The target was a DUF427 domain-containing protein from an uncultured Planktomarina sp.: MTNHIKVRALAGAWSIRAAGSVIAETYSALELIECDYDPVIYFPRDDIAMAFMDYTDKMSHCPHKGDARYFSIITKNGPIDNVAWSYESPDADMRQIKDHLAFYPNDKIVIEHV

The starting design was a 70-residue minibinder: REPSLEELYRAYEELAREPEFREMLESKGASRFVDRALRAAAEGEPGAREDLDFALRVVRQRVRARKAAR

The site centred on target Phe52, in a loop with Ile48, Ala49 and Ala51, beside strand residues Ser21, Val22, Ile23 and Ile74. Around this largely nonpolar patch lay the target's acidic Glu25, Asp46, Asp47 and Asp54 and its basic Lys76. The binder met the site with its third and fourth helices.

Every structure and effect on binding described here came from computation, not experiment. Each round mutated the best design so far and was compared with it.

## Round 1

Phe33→Tyr + Phe54→Asn + Arg62→Met altered three interface residues of the binder. Phe33 had lain against target Ser21, Val22, Ile23, Ala49 and Phe52, and Phe54 against target Phe52, Ile74, Thr75 and Lys76. Arg62 had formed a salt bridge with target Asp54 and a hydrogen bond to the Ala51 backbone.

The predicted hold on the target was far looser, and the starting design was kept. No reliable pose emerged. Shrinking Phe54 to a polar residue and removing the charge at 62 were both plausible causes.

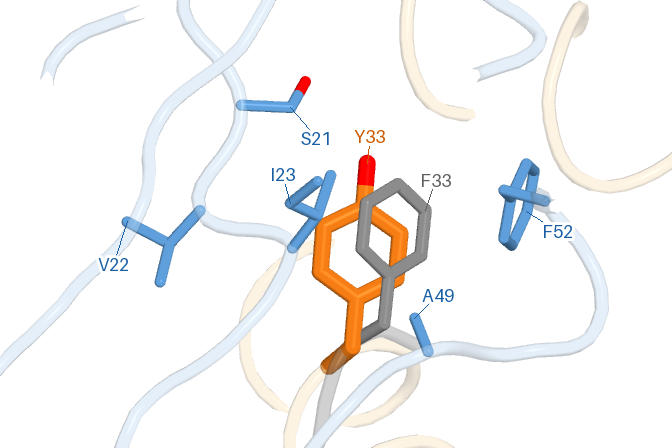
Phe33→Tyr laid onto the earlier pose, with the old side chain gray, the new one orange and target Ser21, Val22, Ile23, Ala49 and Phe52 blue. The close-ups each come from a single predicted structure, whose polar contacts are dashed; some don't hold up in repeat predictions, and the text doesn't count them.

## Round 2

Leu5→Val + Phe33→Tyr + Asp35→Ala added a hydroxyl to the ring over the target's nonpolar patch. Neither Leu5, in the first helix, nor Asp35, in the third, had touched the target consistently.

The modelled interface ranked better, and all three mutations were carried forward. Tyr33 kept the old packing except with target Val22, while binder Ser27 and Arg62 gained hydrogen bonds to the backbones of target Asp46 and Met53, respectively. Removing Asp35 may have eased repulsion from an acidic site, but no mutation could be credited individually.

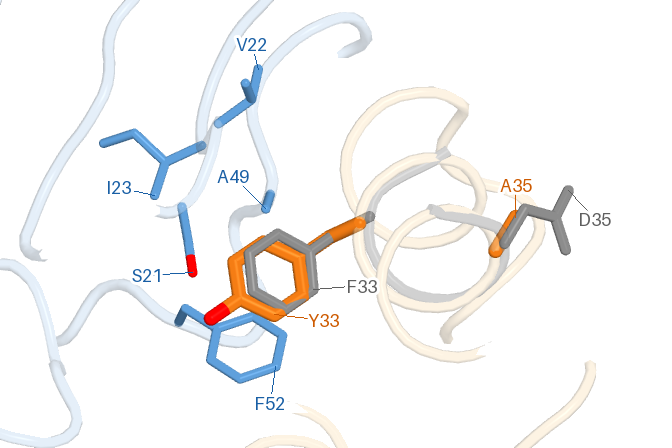
Phe33→Tyr + Asp35→Ala, with target Ser21, Val22, Ile23, Ala49 and Phe52.

## Round 3

Arg32→Phe + Val59→Ile + Arg62→Tyr replaced two arginines with aromatics. Arg32 had paired with target Asp47 and bonded to the Glu25 backbone, Val59 had touched target Phe52, and Arg62 had paired with target Asp54.

The result was weaker predicted binding, and the variant was dropped. Ile59 still reached target Phe52, but Phe32 found no steady partner and Tyr62 merely rested on target Ala51. Neutral rings were probably poor substitutes for charges facing carboxylates.

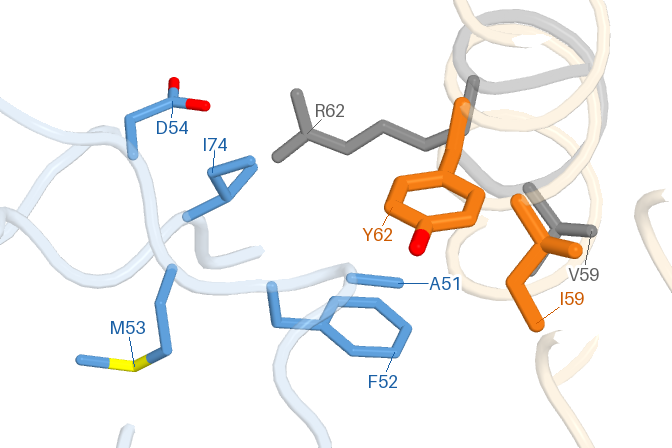
Arg62→Tyr + Val59→Ile, with target Ala51, Phe52, Met53, Asp54 and Ile74.

## Round 4

In Gly29→Tyr + Tyr33→Ile + Val58→Tyr, Gly29 had made a backbone-to-backbone hydrogen bond with target Asp46, while Tyr33 and Val58 had both touched target Phe52.

Afterwards, the binder was expected to bind far more loosely, so none was kept. With no dependable pose, the cause was uncertain. A ring at 29 may have obstructed the close backbone approach that glycine allows.

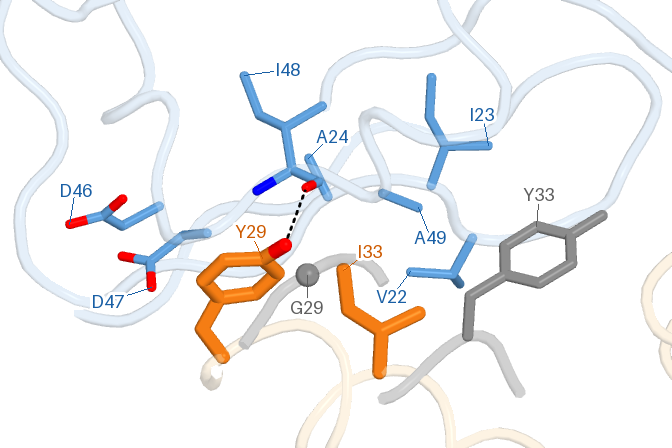
Tyr33→Ile + Gly29→Tyr, with target Val22, Ile23, Asp46, Asp47 and Ala49.

## Round 5

Lys28→Leu + Arg36→His + Val58→Thr changed both helices. Lys28 had bonded to target Asp46 and paired with Asp47. Arg36 had touched target Val22 and paired with Glu25, and Val58 had sat against target Phe52.

The computed grip was far looser, and the mutations were discarded. His36 hydrogen-bonded to target Glu25 and Thr58 stayed on Phe52, but Leu28 now lay against target Ala51. Without the lysine's charge, that end of the helix seemed to have slipped from the target's aspartates.

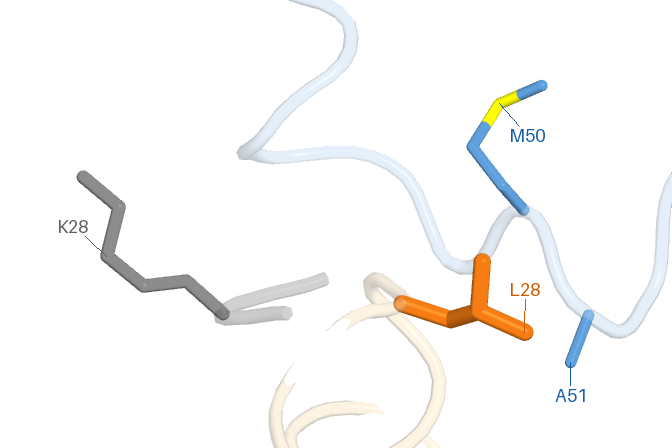
Lys28→Leu, with the old binder laid onto the new pose beside target Met50 and Ala51.

## Round 6

Arg32→Val + Val58→Ala + Arg62→Tyr involved the binder's salt bridges to target Asp47 and Asp54, along with the valine on target Phe52.

The predicted interface ranked far below the best design so far, which stood. No trustworthy pose was found. Both arginines had also gone in round 3, and trimming Val58 may have compounded their loss.

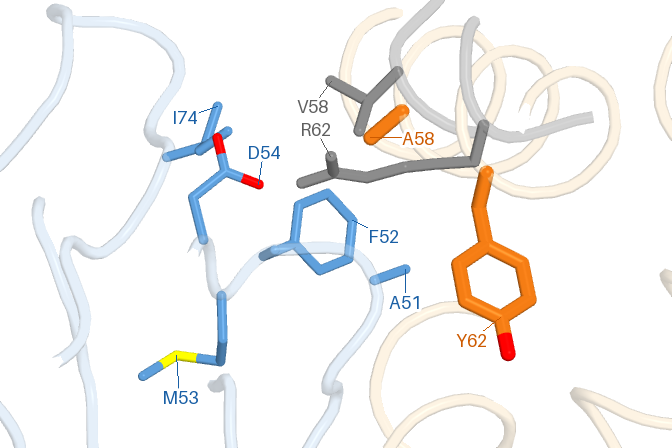
Arg62→Tyr + Val58→Ala, with target Ala51, Phe52, Met53, Asp54 and Ile74.

## Round 7

Tyr33→Trp + Ala55→Glu + Arg62→Lys changed two residues touching target Phe52 and the partner of target Asp54.

Predicted binding was essentially unaltered, and the mutations were not adopted. Lys62 reproduced the arginine's salt bridge and backbone bonds, suggesting that a long, positive side chain was what counted there. Trp33 kept target Ala49 and Phe52 but lost Ser21 and Ile23. Glu55 hydrogen-bonded to target Ser21, perhaps compensating.

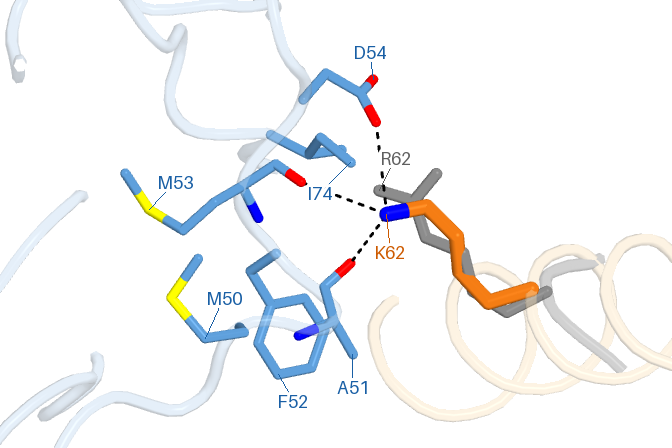
Arg62→Lys, with target Ala51, Phe52, Met53 and Asp54.

## Round 8

Lys28→Asn + Asp51→Asn + Val58→Trp altered the binder's salt bridges to target Asp47 and Lys76, respectively, and enlarged a residue on target Phe52.

The binder was then predicted to bind far more loosely, and the variant was set aside. New contacts did form: Asn28 with target Met50 and Ala51, Asn51 with target Ser21 and Lys76, and Trp58 with target Ala51 and Ile74. They apparently could not make up for two lost charge pairs, and position 28 had again left target Asp46.

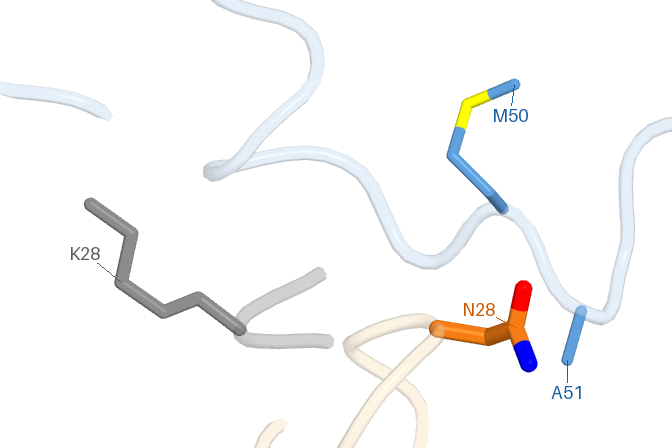
Lys28→Asn, with the old binder laid onto the new pose beside target Met50 and Ala51.

## Round 9

In Met24→Leu + Ala30→Met + Ala37→Leu, Met24 of the second helix had touched target Ala51. Ala30 had only grazed target Ile48, Ala49 and Ala51, and Ala37 had no steady partner.

The modelled hold was neither tighter nor looser, so nothing was retained. Met30 reached target Ala49, Ala51 and Phe52, indicating room for a larger nonpolar residue. Neither leucine engaged the target, and gains at 30 may have offset the loss at 24.

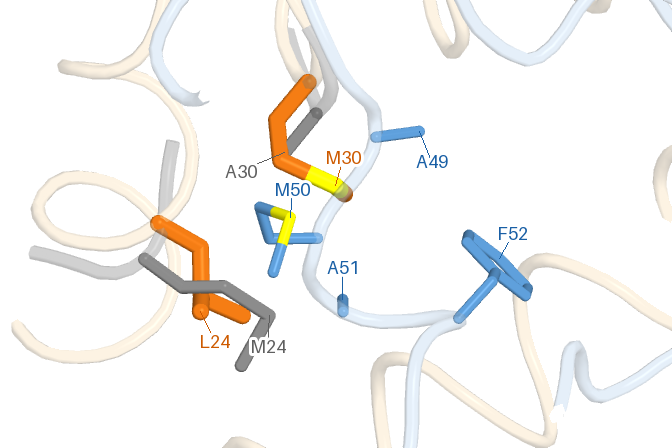
Ala30→Met + Met24→Leu, with target Ala49, Met50, Ala51 and Phe52.

## Round 10

Tyr33→Trp + Asp51→Tyr + Arg62→Val changed the central ring and the binder's partners for target Lys76 and Asp54.

The computed interface ranked far worse, and the variant was dropped. It had no convincing pose. Since Trp33 had been tolerated in round 7, suspicion fell mainly on the two neutralized positions of the fourth helix.

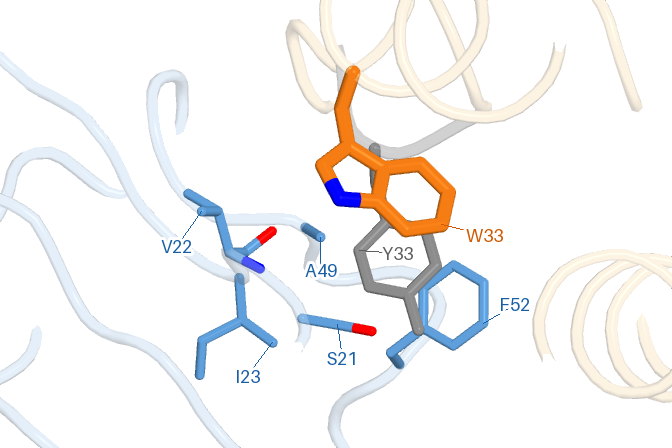
Tyr33→Trp laid onto the earlier pose, with target Ser21, Val22, Ile23, Ala49 and Phe52.

## Round 11

Asp51→Ala + Ala55→Val + Arg62→Tyr ran along the binder's fourth helix, where the old residues had met target Lys76, Phe52 and Asp54, respectively.

This produced far weaker predicted binding and was not kept. Val55 stayed on target Phe52, but the new alanine lost its partner and Tyr62 touched only target Ala51. As in round 10, losing both of this helix's salt bridges was the likeliest explanation.

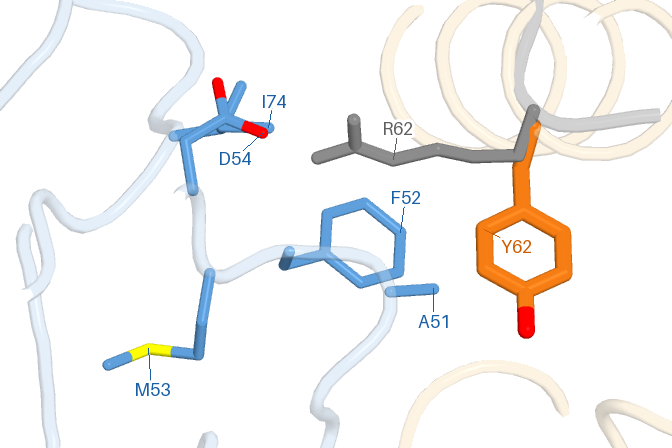
Arg62→Tyr, with target Ala51, Phe52, Met53, Asp54 and Ile74.

## Round 12

Gly29→Ser + Ala30→Gly + Tyr33→Ser fell within the third helix. Gly29 had bonded to target Asp46, Ala30 had brushed the target's loop, and Tyr33 had covered its nonpolar patch.

The binder was expected to bind far more loosely, and the previous design stood. No pose could be trusted. Serine could hardly cover what a ring had, and glycine at 30 may have destabilized the helix.

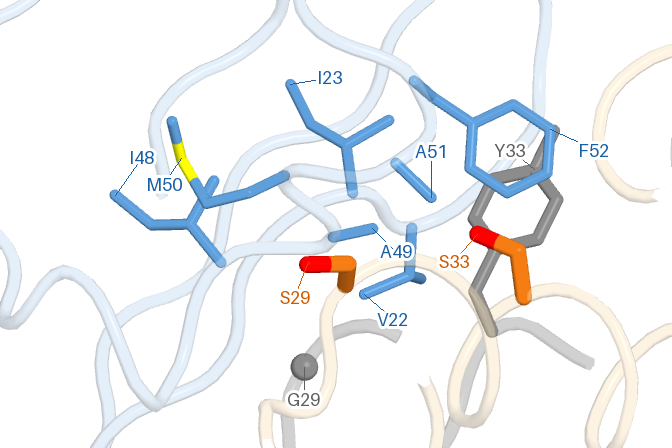
Gly29→Ser + Tyr33→Ser laid onto the earlier pose, with target Val22, Ile23, Ile48, Ala49 and Phe52.

## Round 13

Met24→Phe + Arg32→Lys + Tyr33→Asp replaced residues that had met target Ala51, Asp47 and the patch around Phe52, respectively.

The predicted hold was far looser, so the variant was discarded. Although no reliable pose was available, Asp33 would have put a carboxylate on nonpolar surface near other acids, a likely penalty. That left open whether lysine could serve at 32.

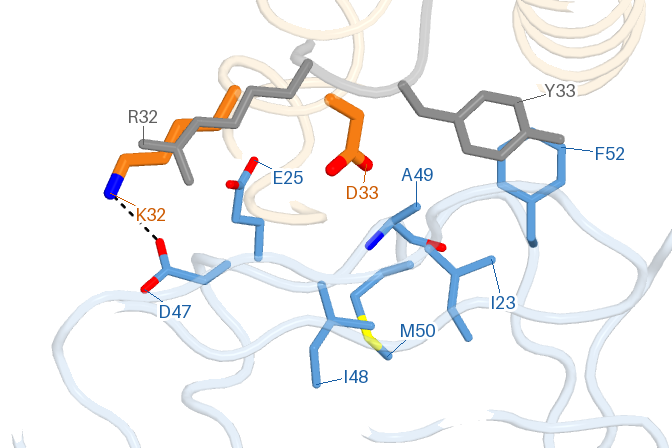
Tyr33→Asp + Arg32→Lys, with target Ile23, Glu25, Asp47, Ala49 and Phe52.

## Round 14

Met24→Leu + Arg32→Gly + Tyr33→Phe revisited the same positions, which had touched target Ala51, Glu25 and Asp47, and the nonpolar patch.

The modelled interface ranked worse, and the mutations were dropped. Phe33 covered the patch and regained target Val22, Leu24 only skimmed target Ala51, and Gly32 made no steady contact. Leu24 and Phe33 had each appeared in designs that fared acceptably, pointing to the loss of Arg32.

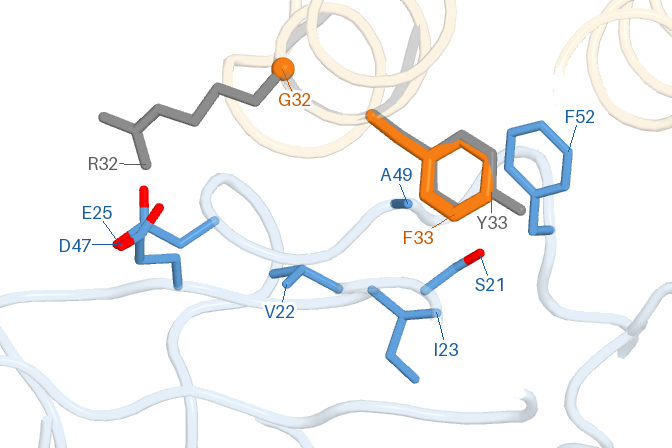
Tyr33→Phe + Arg32→Gly, with target Val22, Ile23, Glu25, Asp47 and Phe52.

## Round 15

In Ala30→Leu + Arg36→Ser + Ala55→Arg, Ala30 had grazed the target's loop, Arg36 had touched target Val22 and paired with Glu25, and Ala55 had rested on target Phe52.

The result was tighter predicted binding, and all three were carried forward. Leu30 pressed against target Ala51 and Phe52, while Arg55 kept Phe52 and hydrogen-bonded to target Ser21. Binder Tyr33 regained target Val22, and Arg32 added a bond to the target's Asp47 backbone. Ser36 had no steady contact, so the Glu25 salt bridge seemed dispensable. Fuller packing around target Phe52 may have helped, though no mutation was isolated.

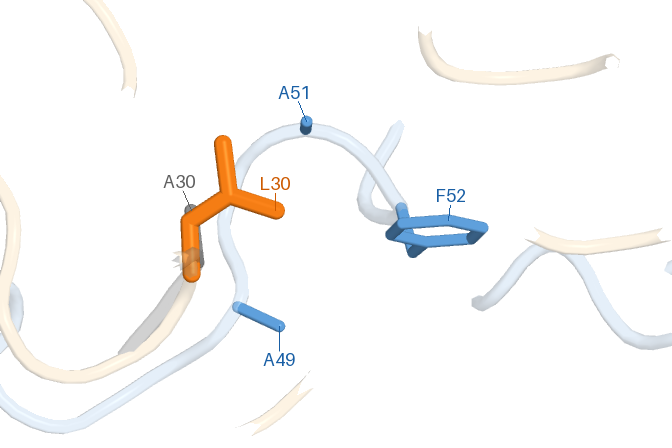
Ala30→Leu, with target Ala49, Ala51 and Phe52.

## Round 16

Gly29→Leu + Tyr33→Phe + Arg62→Tyr changed the binder's backbone link to target Asp46, its central ring and its partner for target Asp54.

The binder was then predicted to bind far more loosely, and none was kept. No credible pose emerged. Phenylalanine had fitted at 33 before, so crowding at 29 and the missing charge at 62 were likelier causes.

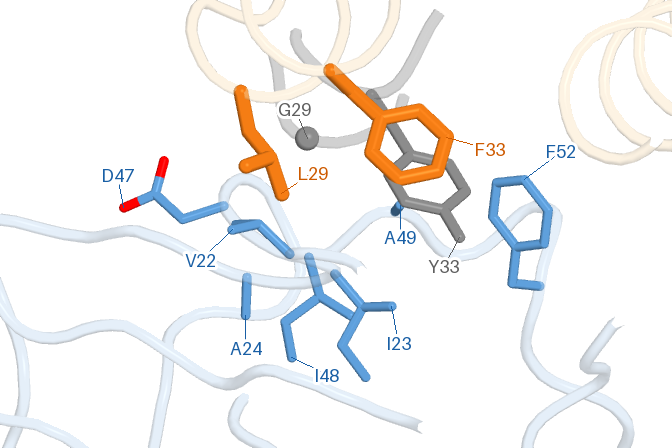
Gly29→Leu + Tyr33→Phe, with target Val22, Ile23, Asp47, Ala49 and Phe52.

## Round 17

Tyr33→Phe + Glu50→Asp + Asp51→Glu made three conservative swaps in the binder. Tyr33 had covered the nonpolar patch, Glu50 had no steady partner, and Asp51 had paired with target Lys76.

The computed hold was about the same, and the best design so far stayed. Phe33 matched the tyrosine's packing. Glu51 traded the salt bridge for a hydrogen bond to target Ser21, and Asp50 brushed target Lys76. That particular bridge seemed replaceable, at least with acidic residues still nearby.

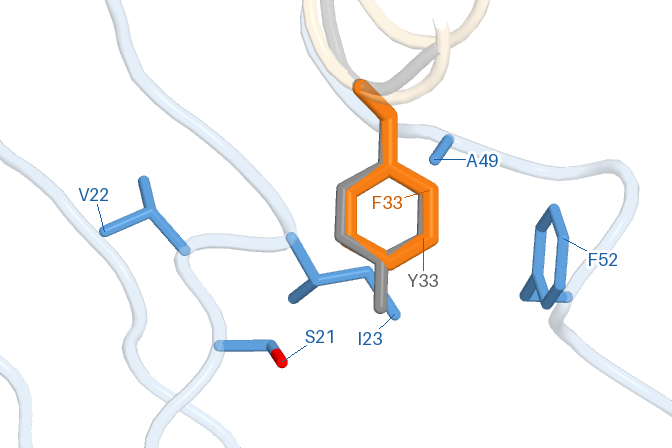
Tyr33→Phe, with target Ser21, Val22, Ile23, Ala49 and Phe52.

## Round 18

In Glu26→Gln + Gly29→Ala + Val58→Asp, Glu26 had brushed target Asp46, Gly29 had bonded to its backbone, and Val58 had touched target Phe52.

The predicted interface ranked far worse, and the variant was set aside. Gln26 had no steady contact, and Asp58 left target Phe52. Ala29 touched target Asp47 and Ile48, but the backbone bonds from binder positions 28 and 29 to Asp46 vanished, as did the Arg32 salt bridge. Even a methyl group may have displaced the helix, though a charge beside the nonpolar patch was equally suspect.

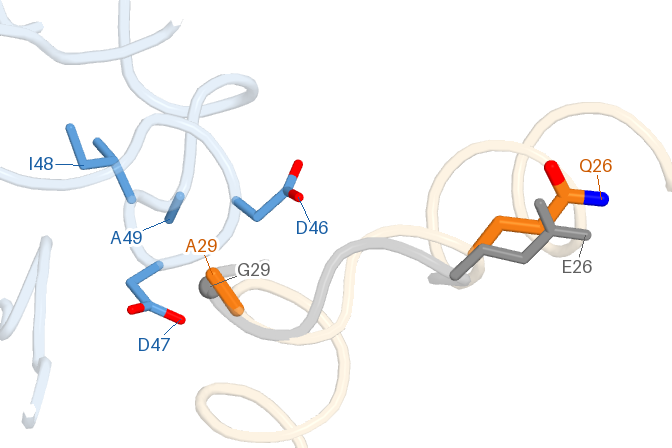
Gly29→Ala + Glu26→Gln, with target Asp46, Asp47, Ile48 and Ala49.

## Round 19

Ser4→Thr + Tyr33→Phe + Arg55→Ala changed a loop residue with no steady target contact, the central ring, and the arginine touching target Ser21 and Phe52.

Predicted binding was essentially unaltered, and the mutations were not adopted. Phe33 kept its packing, and Ala55 touched target Phe52 without the Ser21 bond. Binder Leu30 and Phe54 both lost contact with target Phe52, and the contacts did not explain why this cost so little. Neither the hydroxyl at 33 nor the arginine at 55 appeared essential.

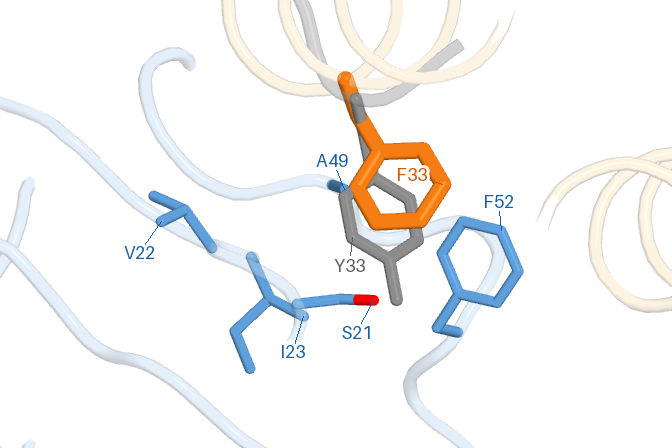
Tyr33→Phe, with target Ser21, Val22, Ile23, Ala49 and Phe52.

## The best design and what the target favored

The best design overall came from round 15: REPSVEELYRAYEELAREPEFREMLESKGLSRYVASALRAAAEGEPGAREDLDFRLRVVRQRVRARKAAR

It carried Leu5→Val + Ala30→Leu + Phe33→Tyr + Asp35→Ala + Arg36→Ser + Ala55→Arg. Its interface was modelled with confidence, and its predicted binding was far better than the starting design's.

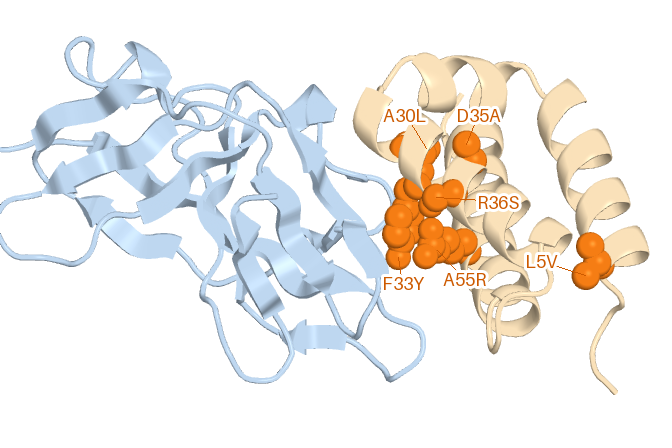
The whole final complex, with the target pale blue, the binder pale orange and side chains that differ from the start as orange spheres.

Because mutations always came in groups, the preferences were inferences. The predictions favored surrounding target Phe52 with nonpolar packing from binder Leu30, Tyr33, Phe54, Val58 and Val59. Position 33 suited an aromatic ring, with phenylalanine comparable to tyrosine and tryptophan tolerated once. Position 55 accepted alanine, glutamate or arginine, and position 36 did not need its salt bridge.

Around that core, the predictions favored complementary charges: binder Lys28 and Arg32 near target Asp46 and Asp47, arginine or lysine at 62 for target Asp54, and an acidic residue at 51 near target Lys76. They also favored glycine at 29, where the two backbones met.

The changes to avoid, by these predictions, were adding any side chain at binder position 29, removing the ring at 33 or 54, replacing Val58 with larger, smaller or polar residues, and neutralizing positions 28, 32, 51 or 62.